# Swapping residues in a nanobody against a DUF3630 family protein

The target is a DUF3630 family protein from Hymenobacter, or possibly one domain of it: MVQFFPSRWVGNQWPSIEMEPVETILFQLVLCYLADSYQFQLPPLVHTLDGCFADFELLGVEASLDLDNWSLSFACPDEAVRDQVLLTLQELPPDFFELIK

The starting binder is a nanobody (VHH): ELQLVESGGGLVQAGGSLTVSCAASGRTLRGYVTGWSRQAPGKERELVAGIFVAGSTYYADSVKGRFTISRDNAKNTLYLQMNSLKPEDTAMYYCAAIPAYLFQNIGDSDFDYWGQGTQVTVSG

Structure prediction before any mutation:
């Protein structure tokens, strides 16, 4: 079951959206959906030892979508923007995610 | 497995209108980037319209203002409404889809799933 819930990154205190399951396909689906919803170009993925991340601009602020072995999360410095993005993701119907096994 | 079947093609006079449909089965289209491509004899295949996962649309310059793409998620069906048809719109029209997580760029995308096509012929 795909879930989205609000939190905050420890290191920089950015408001965040934590996501389950922690899976590459969910990362890619979320990135594609946000790019369409907020009309930004799909950024290149940056691969790391632990996973990958993508940086972009959304509603006039910088944002990041990060995947590692422990977590999949969106974060940005603006709490109101984070809250708006959370609502956007929570409106998605379950069958949007049917390709995640 | 996603399967796509086009219908609604036919012969129409220049200036006329026609709607083609693409019925999808096996999977919901909701998680796919979808579109219509066409190929006329002796020409390369051209992407004419697309719909992204949140509903924004793409149109090639050659059809912009005349064609309207839409998707009915409840019927799992993609449509192309073609108005003000010209003889140069004569082509085989194909429905196409790619899973959103594989999508890179609408202009460069090789779609994964294709229908068999429906012929549109514009006379006049």
């Amino acid at each position: 079951m795909v879930q989205f819930f609000p939190s905050r990154w420890v290191g920089n205190q950015w408001p965040s959206i934590e996501m389950e399951p922690v899976e590459t396909i969910l990362f890619q689906l979320v990135l594609c959906y946000l790019a369409d919803s907020y009309q930004f170009q799909l950024p290149p993925l940056v691969h790391t030892l632990d996973g990958c991340f993508a940086d972009f601009e959304l509603l006039g602020v910088e944002a990041s979508l990060d995947l590692d072995n422990w977590s999949l999360s969106f974060a940005c410095p603006d709490e109101a923007v984070r809250d708006q993005v959370l609502l956007t993701l929570q409106e998605l119907p379950p069958d949007f995610f049917e390709l995640i096994k | 497995e996603l399967q796509l079947v086009e219908s609604g093609g036919g012969l129409v006079q220049a200036g006329g209108s026609l709607t083609v449909s693409c019925a999808a089965s096996g999977r919901t289209l909701r998680g796919y980037v979808t579109g219509w491509s066409r190929q006329a004899p002796g020409k390369e295949r051209e992407l004419v319209a697309g719909i992204f996962v949140a509903g924004s649309t793409y149109y090639a310059d050659s059809v912009k203002g005349r064609f309207t793409i839409s998707r009915d998620n409840a019927k799992n069906t993609l449509y192309l409404q073609m108005n003000s048809l010209k003889p140069e719109d004569t082509a085989m029209y194909y429905c196409a889809a790619i899973p959103a997580y594989l999508f890179q760029n609408i202009g460069d995308s090789d779609f994964d799933y294709w229908g068999q096509g429906t012929q549109v012929t514009v006379s006049g």

The site is largely helical. Target residues I25, L29, C32, Y33 and F96 offer a mostly hydrophobic surface, joined by L42, P93 and L99 from the loops. The target's polar groups here include Q28, Q39 and the acids D36, D95 and E98. Numbering runs sequentially along each chain and follows no antibody scheme.

At the start, the binder's first binding loop, CDR1, lies along the target stretch from P93 to L99. CDR2 gathers around target D36, while CDR3 reaches the helix around target Q28 and the loop at L42. Each mutant is built on the best design so far, the current lead, and compared with it. All structures and binding outcomes here are computed predictions, with nothing measured.

1. For the mutant with G to Y at position 31, predicted affinity falls sharply. The original glycine in CDR1 only grazes target F96, and with tyrosine there the binder cannot be placed reliably on the target. A large ring may not fit in this spot, though there are no dependable new contacts to confirm that.

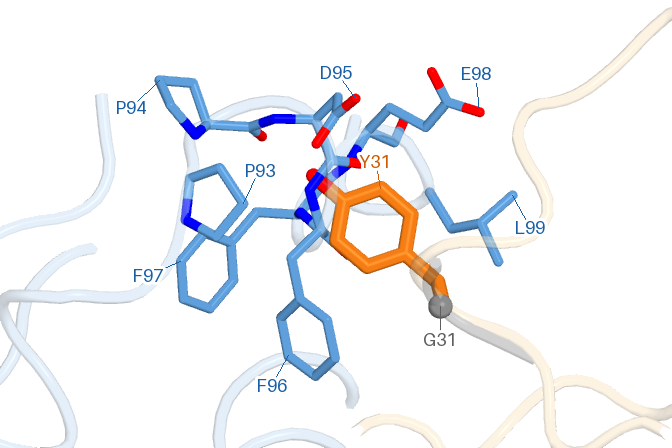
G to Y at position 31, overlaid on the earlier pose, with the old side chain in gray, the new one in orange and target residues, including F96 and L99, in blue. Here and below, any dashes link polar atoms that lie close in one sampled model; the discussion ignores those that don't recur across predictions.

2. The mutant with R to F at position 27 and Y to F at position 101 looks, in prediction, like a far worse binder than the current lead. Binder R27 originally rests on target L99, and binder Y101 on target I25, Q28, L29 and L99. The mutant has no trustworthy pose, so the cost could come from losing the arginine, the tyrosine's hydroxyl or both.

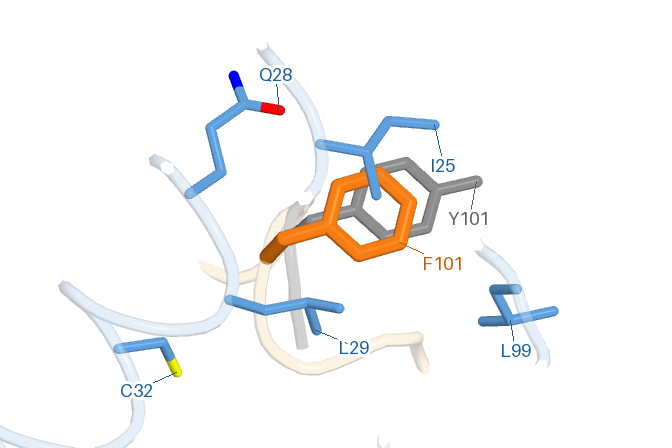
Y to F at position 101, overlaid on the earlier pose beside target I25, Q28, L29 and L99.

3. Swapping R to I at position 30 and F to Y at position 52 is predicted to strengthen binding. Binder I30 gives up arginine's salt bridge to target D95 but still lies against P93, D95 and F96, while either ring at position 52 meets target D36. A branched hydrocarbon plausibly suits the proline and phenylalanine, although neither swap is tested alone. Both carry forward in the new lead.

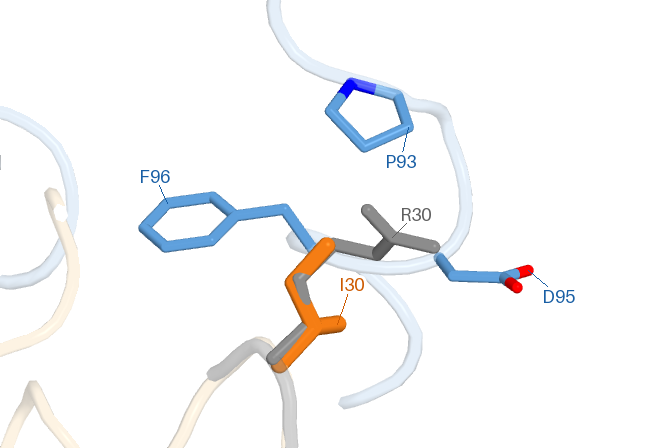
R to I at position 30, with target P93, D95 and F96.

4. Relative to the current lead, Y to W at position 52, V to T at position 53, A to Y at position 100 and F to L at position 103 make the modelled interaction weaker. Binder W52 stays against target D36, and binder Y100 adds packing on target Y33 and F96 plus a hydrogen bond to D36. However, binder T53 lets go of target C32, binder L103 only brushes target C32 and L42, and binder G55 loses its backbone hydrogen bond to D36. These losses may outweigh the gains.

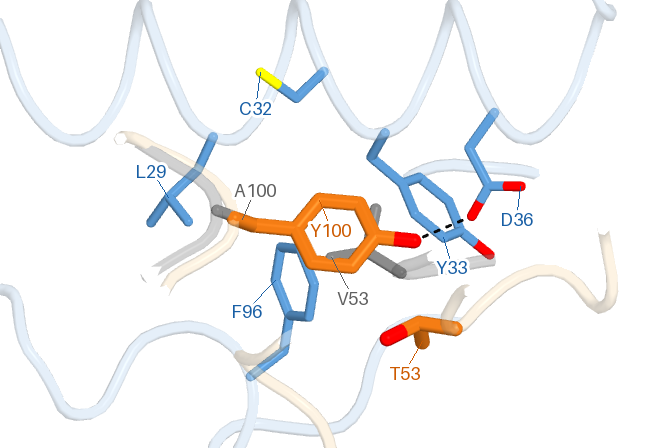
V to T at position 53 and A to Y at position 100, with target C32, Y33, D36 and F96.

5. The swap of Y to K at position 52 outperforms the current lead in predicted binding. Lysine sits against target D36 just as tyrosine does, with no salt bridge evident. A positive charge near that acid could help, but the contacts alone do not explain the gain. K52 joins the lead.

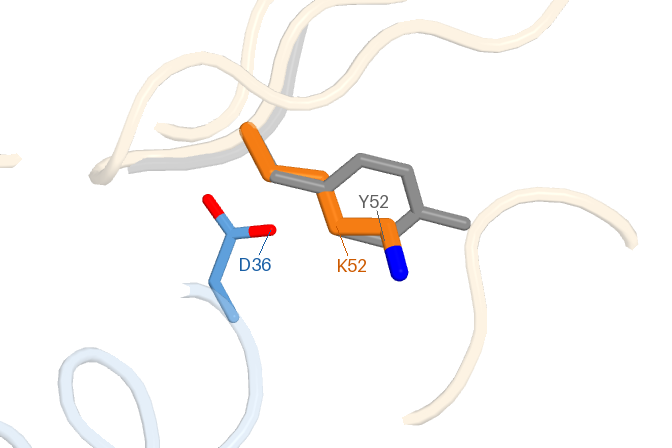
Y to K at position 52, with target D36.

6. With A to H at position 54, computed affinity drops steeply. Binder A54 nestles against target Y33, D36 and S37, and its backbone forms a hydrogen bond to D36. The histidine mutant yields no convincing complex, which suggests that the ring is too bulky for such a close approach.

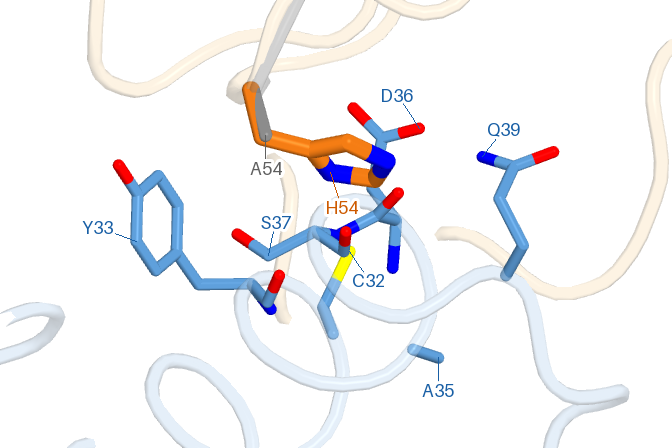
A to H at position 54, overlaid on the earlier pose near target Y33, D36 and S37.

7. The mutant with I to M at position 30 looks like a worse binder than the current lead in the prediction. Methionine covers the same target residues, P93, D95 and F96, but nearby binder T28 loses a hydrogen bond to target E98. The longer, more flexible side chain may seat CDR1 a little differently.

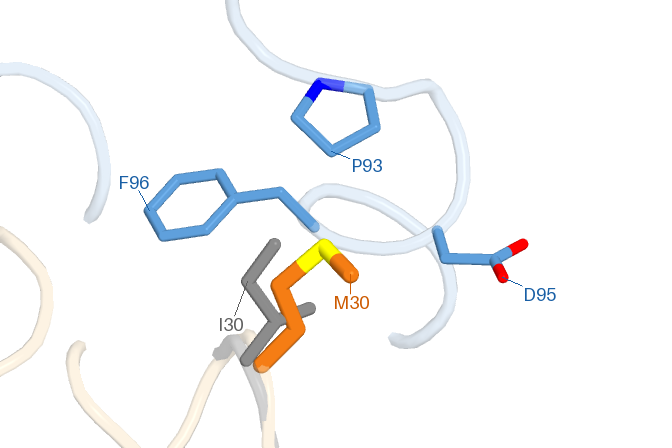
I to M at position 30, with target P93, D95 and F96.

8. Together, R to Y at position 27, V to K at position 53, A to L at position 54 and Y to R at position 101 are expected to weaken binding greatly. In the lead, binder R27 touches target L99, binder V53 and A54 sit against target Y33, and binder Y101 covers target I25 and L29. No reliable pose emerges for the mutant. Putting charges on hydrophobic surfaces and crowding position 54 are both plausible causes.

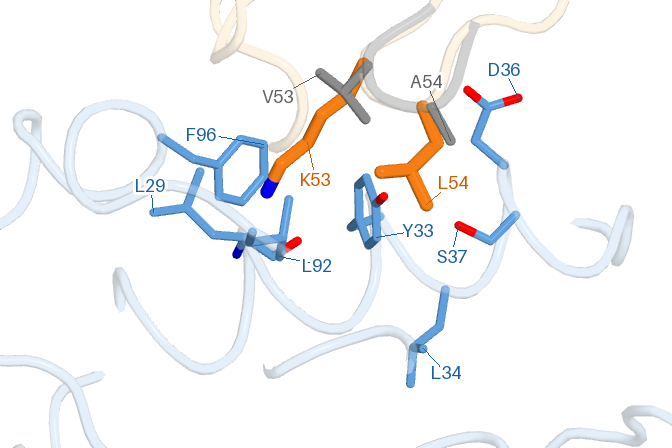
V to K at position 53 and A to L at position 54, overlaid on the earlier pose by target Y33, D36, S37 and F96.

9. Relative to the current lead, P to F at position 99 makes the predicted interaction much weaker. The CDR3 proline hardly reaches target L99, whereas phenylalanine meets target I25 and the binder shifts. New contacts appear, including binder A100 against target Q28, but binder T28 trades its packing and hydrogen bonds with target E98 for contact with L99. In this background, fitting the ring seems to cost CDR1 an anchor.

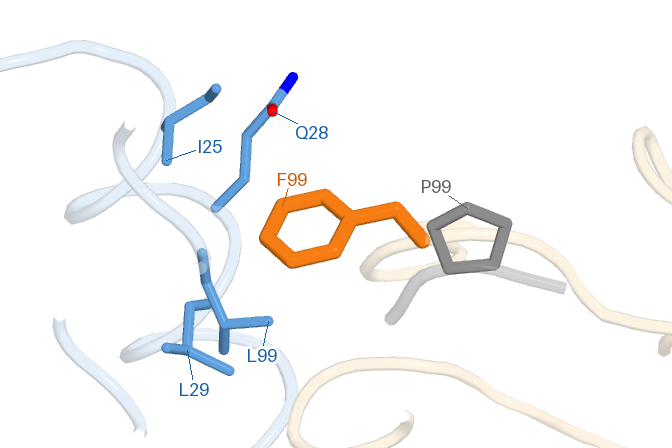
P to F at position 99, with target I25, Q28, L29 and L99.

10. The swap of V to L at position 53 falls far short of the current lead in computed binding. Leucine keeps valine's contacts with target C32, Y33 and F96 and its backbone hydrogen bond to D36. The losses are in CDR3, where binder A100 and F103 part from target C32, and F103 also from target L42. The larger side chain may displace CDR3 as that loop is currently built.

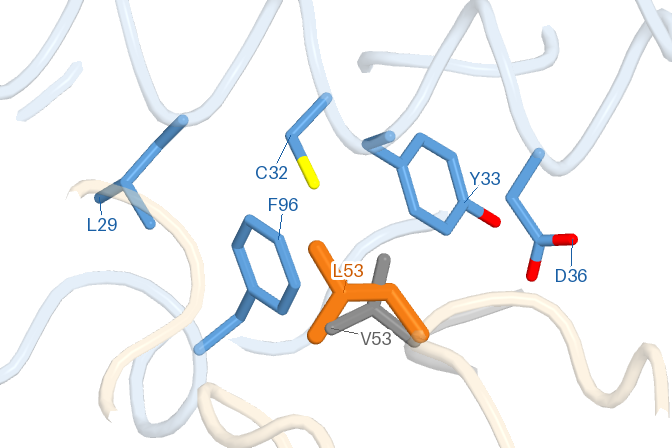
V to L at position 53, with target C32, Y33, D36 and F96.

11. For the mutant with I to S at position 30, K to F at position 52, V to I at position 53 and A to G at position 54, predicted affinity declines heavily. Binder F52 still meets target D36, but binder S30 retains only target P93, binder I53 misses target F96, and binder G54 keeps just its backbone hydrogen bond. Binder T28 also leaves target E98. New hydrogen bonds from binder R27 and S56 apparently cannot offset the thinner packing.

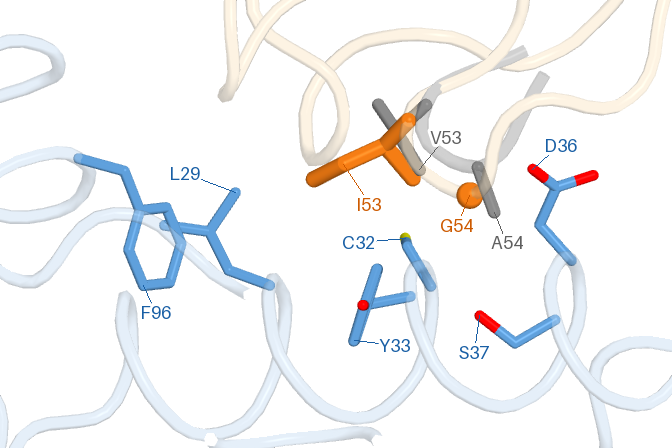
V to I at position 53 and A to G at position 54, with target C32, Y33, D36, S37 and F96.

12. The mutant with G to I at position 31 and A to I at position 100 is modelled as a much worse binder than the current lead. Both isoleucines add packing, I31 against target F96 and L99, and I100 against target Y33 as well as C32. Yet binder T28 again loses its hold on target E98, so the added bulk may be pushing CDR1 out of place.

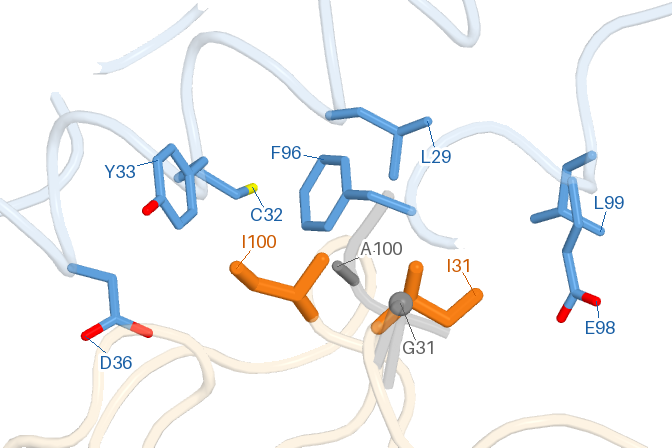
G to I at position 31 and A to I at position 100, with target C32, Y33, F96 and L99.

13. Combining G to A at position 31, V to L at position 53, P to F at position 99 and Q to N at position 104 strengthens predicted binding. Binder A31 settles on target F96, and binder L53 keeps valine's contacts. Binder F99 now covers target I25, Q28, L29 and L99, largely taking over from binder Y101. Where glutamine barely reached, binder N104 lies against target Q41 and L42 and hydrogen bonds to the L42 backbone. Binder A100 and S56 gain backbone hydrogen bonds to target Q28 and D36, respectively. Since L53 and F99 each do badly alone, the swaps appear to depend on one another, perhaps through a rearranged CDR3. All four enter the lead.

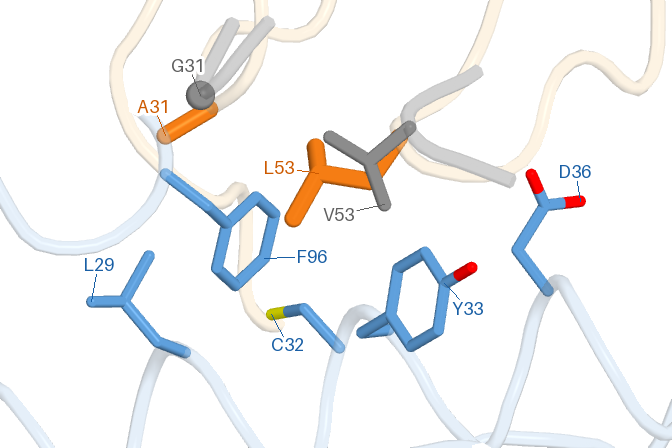
V to L at position 53 and G to A at position 31, with target C32, Y33, D36 and F96.

14. Relative to the current lead, F to P at position 99 makes the computed interaction far weaker. The restored proline only skims target L99, and binder A100 and S56 lose their new backbone hydrogen bonds. Binder Y101 returns to target Q28 and L99, but not to I25 or L29. This reversal isolates F99 as important in the present background, despite its cost in mutant 9.

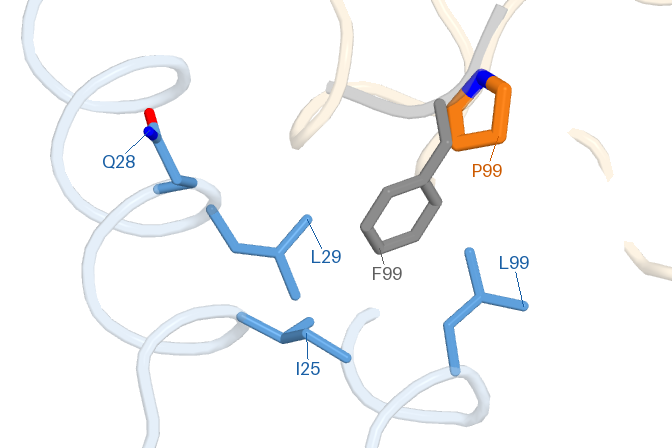
F to P at position 99, with target I25, Q28, L29 and L99.

15. The swap of K to Y at position 52 roughly matches the current lead in predicted binding. Both side chains lean on target D36. Lysine's advantage in mutant 5 thus seems to depend on the surrounding sequence, which argues against a fixed need for positive charge. The lead keeps K52.

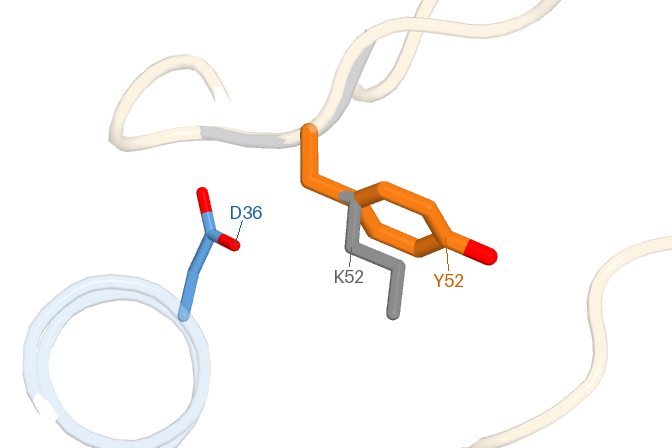
K to Y at position 52, with target D36.

16. For the mutant with Y to P at position 101, predicted affinity improves. With binder F99 occupying its former patch, the tyrosine makes only glancing contact with target C32 and L42, and proline does the same. Direct contacts do not explain the gain, though proline may stiffen CDR3 in a useful shape. P101 is kept.

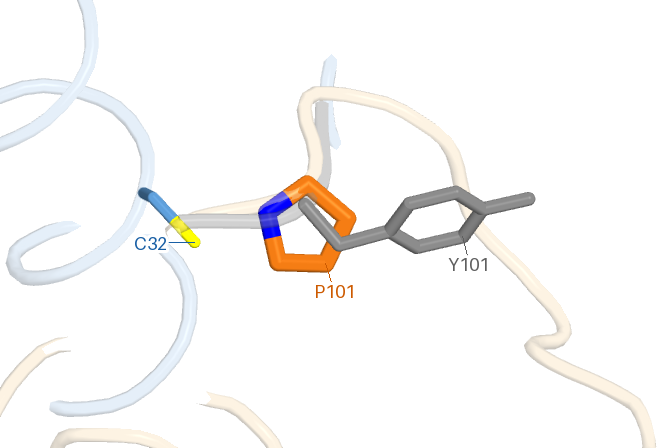
Y to P at position 101, with target C32.

Mutant 16 is the best design overall: ELQLVESGGGLVQAGGSLTVSCAASGRTLIAYVTGWSRQAPGKERELVAGIKLAGSTYYADSVKGRFTISRDNAKNTLYLQMNSLKPEDTAMYYCAAIFAPLFNNIGDSDFDYWGQGTQVTVSG

It differs from the start by I30, A31, K52, L53, F99, P101 and N104. It is predicted to bind far better than the starting nanobody, and its interface is modelled with confidence.

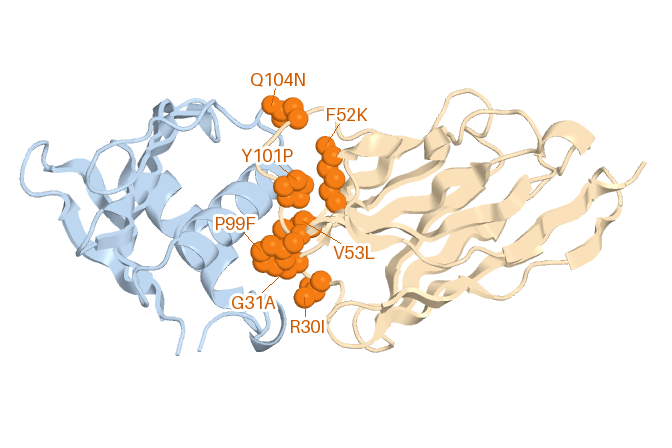
The whole final complex, with the target in pale blue, the binder in pale orange and side chains that differ from the start as orange spheres.

The predictions favor a binder that covers this target's hydrophobic surface while keeping hydrogen bonds to its polar groups. In CDR1, that means T28 bonded to target E98, a branched hydrophobic residue such as I30 against target P93 and F96, and a small residue at position 31. In CDR2, an aliphatic side chain at position 53 covers target C32, Y33 and F96, while small A54, G55 and S56 hydrogen bond to target D36. Position 52 can take lysine or tyrosine.

In CDR3, the favored arrangement puts aromatic F99 on target I25, Q28, L29 and L99, with small A100 bonding through its backbone to target Q28 and proline at position 101. Binder L102 rests on target Q28, L31 and C32, and polar N104 bonds to the backbone of target L42.

The predictions disfavor designs with bulky residues at binder positions 31, 54 or 100, with polar or charged residues at position 53, or with T28 pulled away from target E98, though much of that evidence comes from combined swaps. They also disfavor adding L53 or F99 alone: here those larger side chains succeed only when they arrive together, alongside A31 and N104.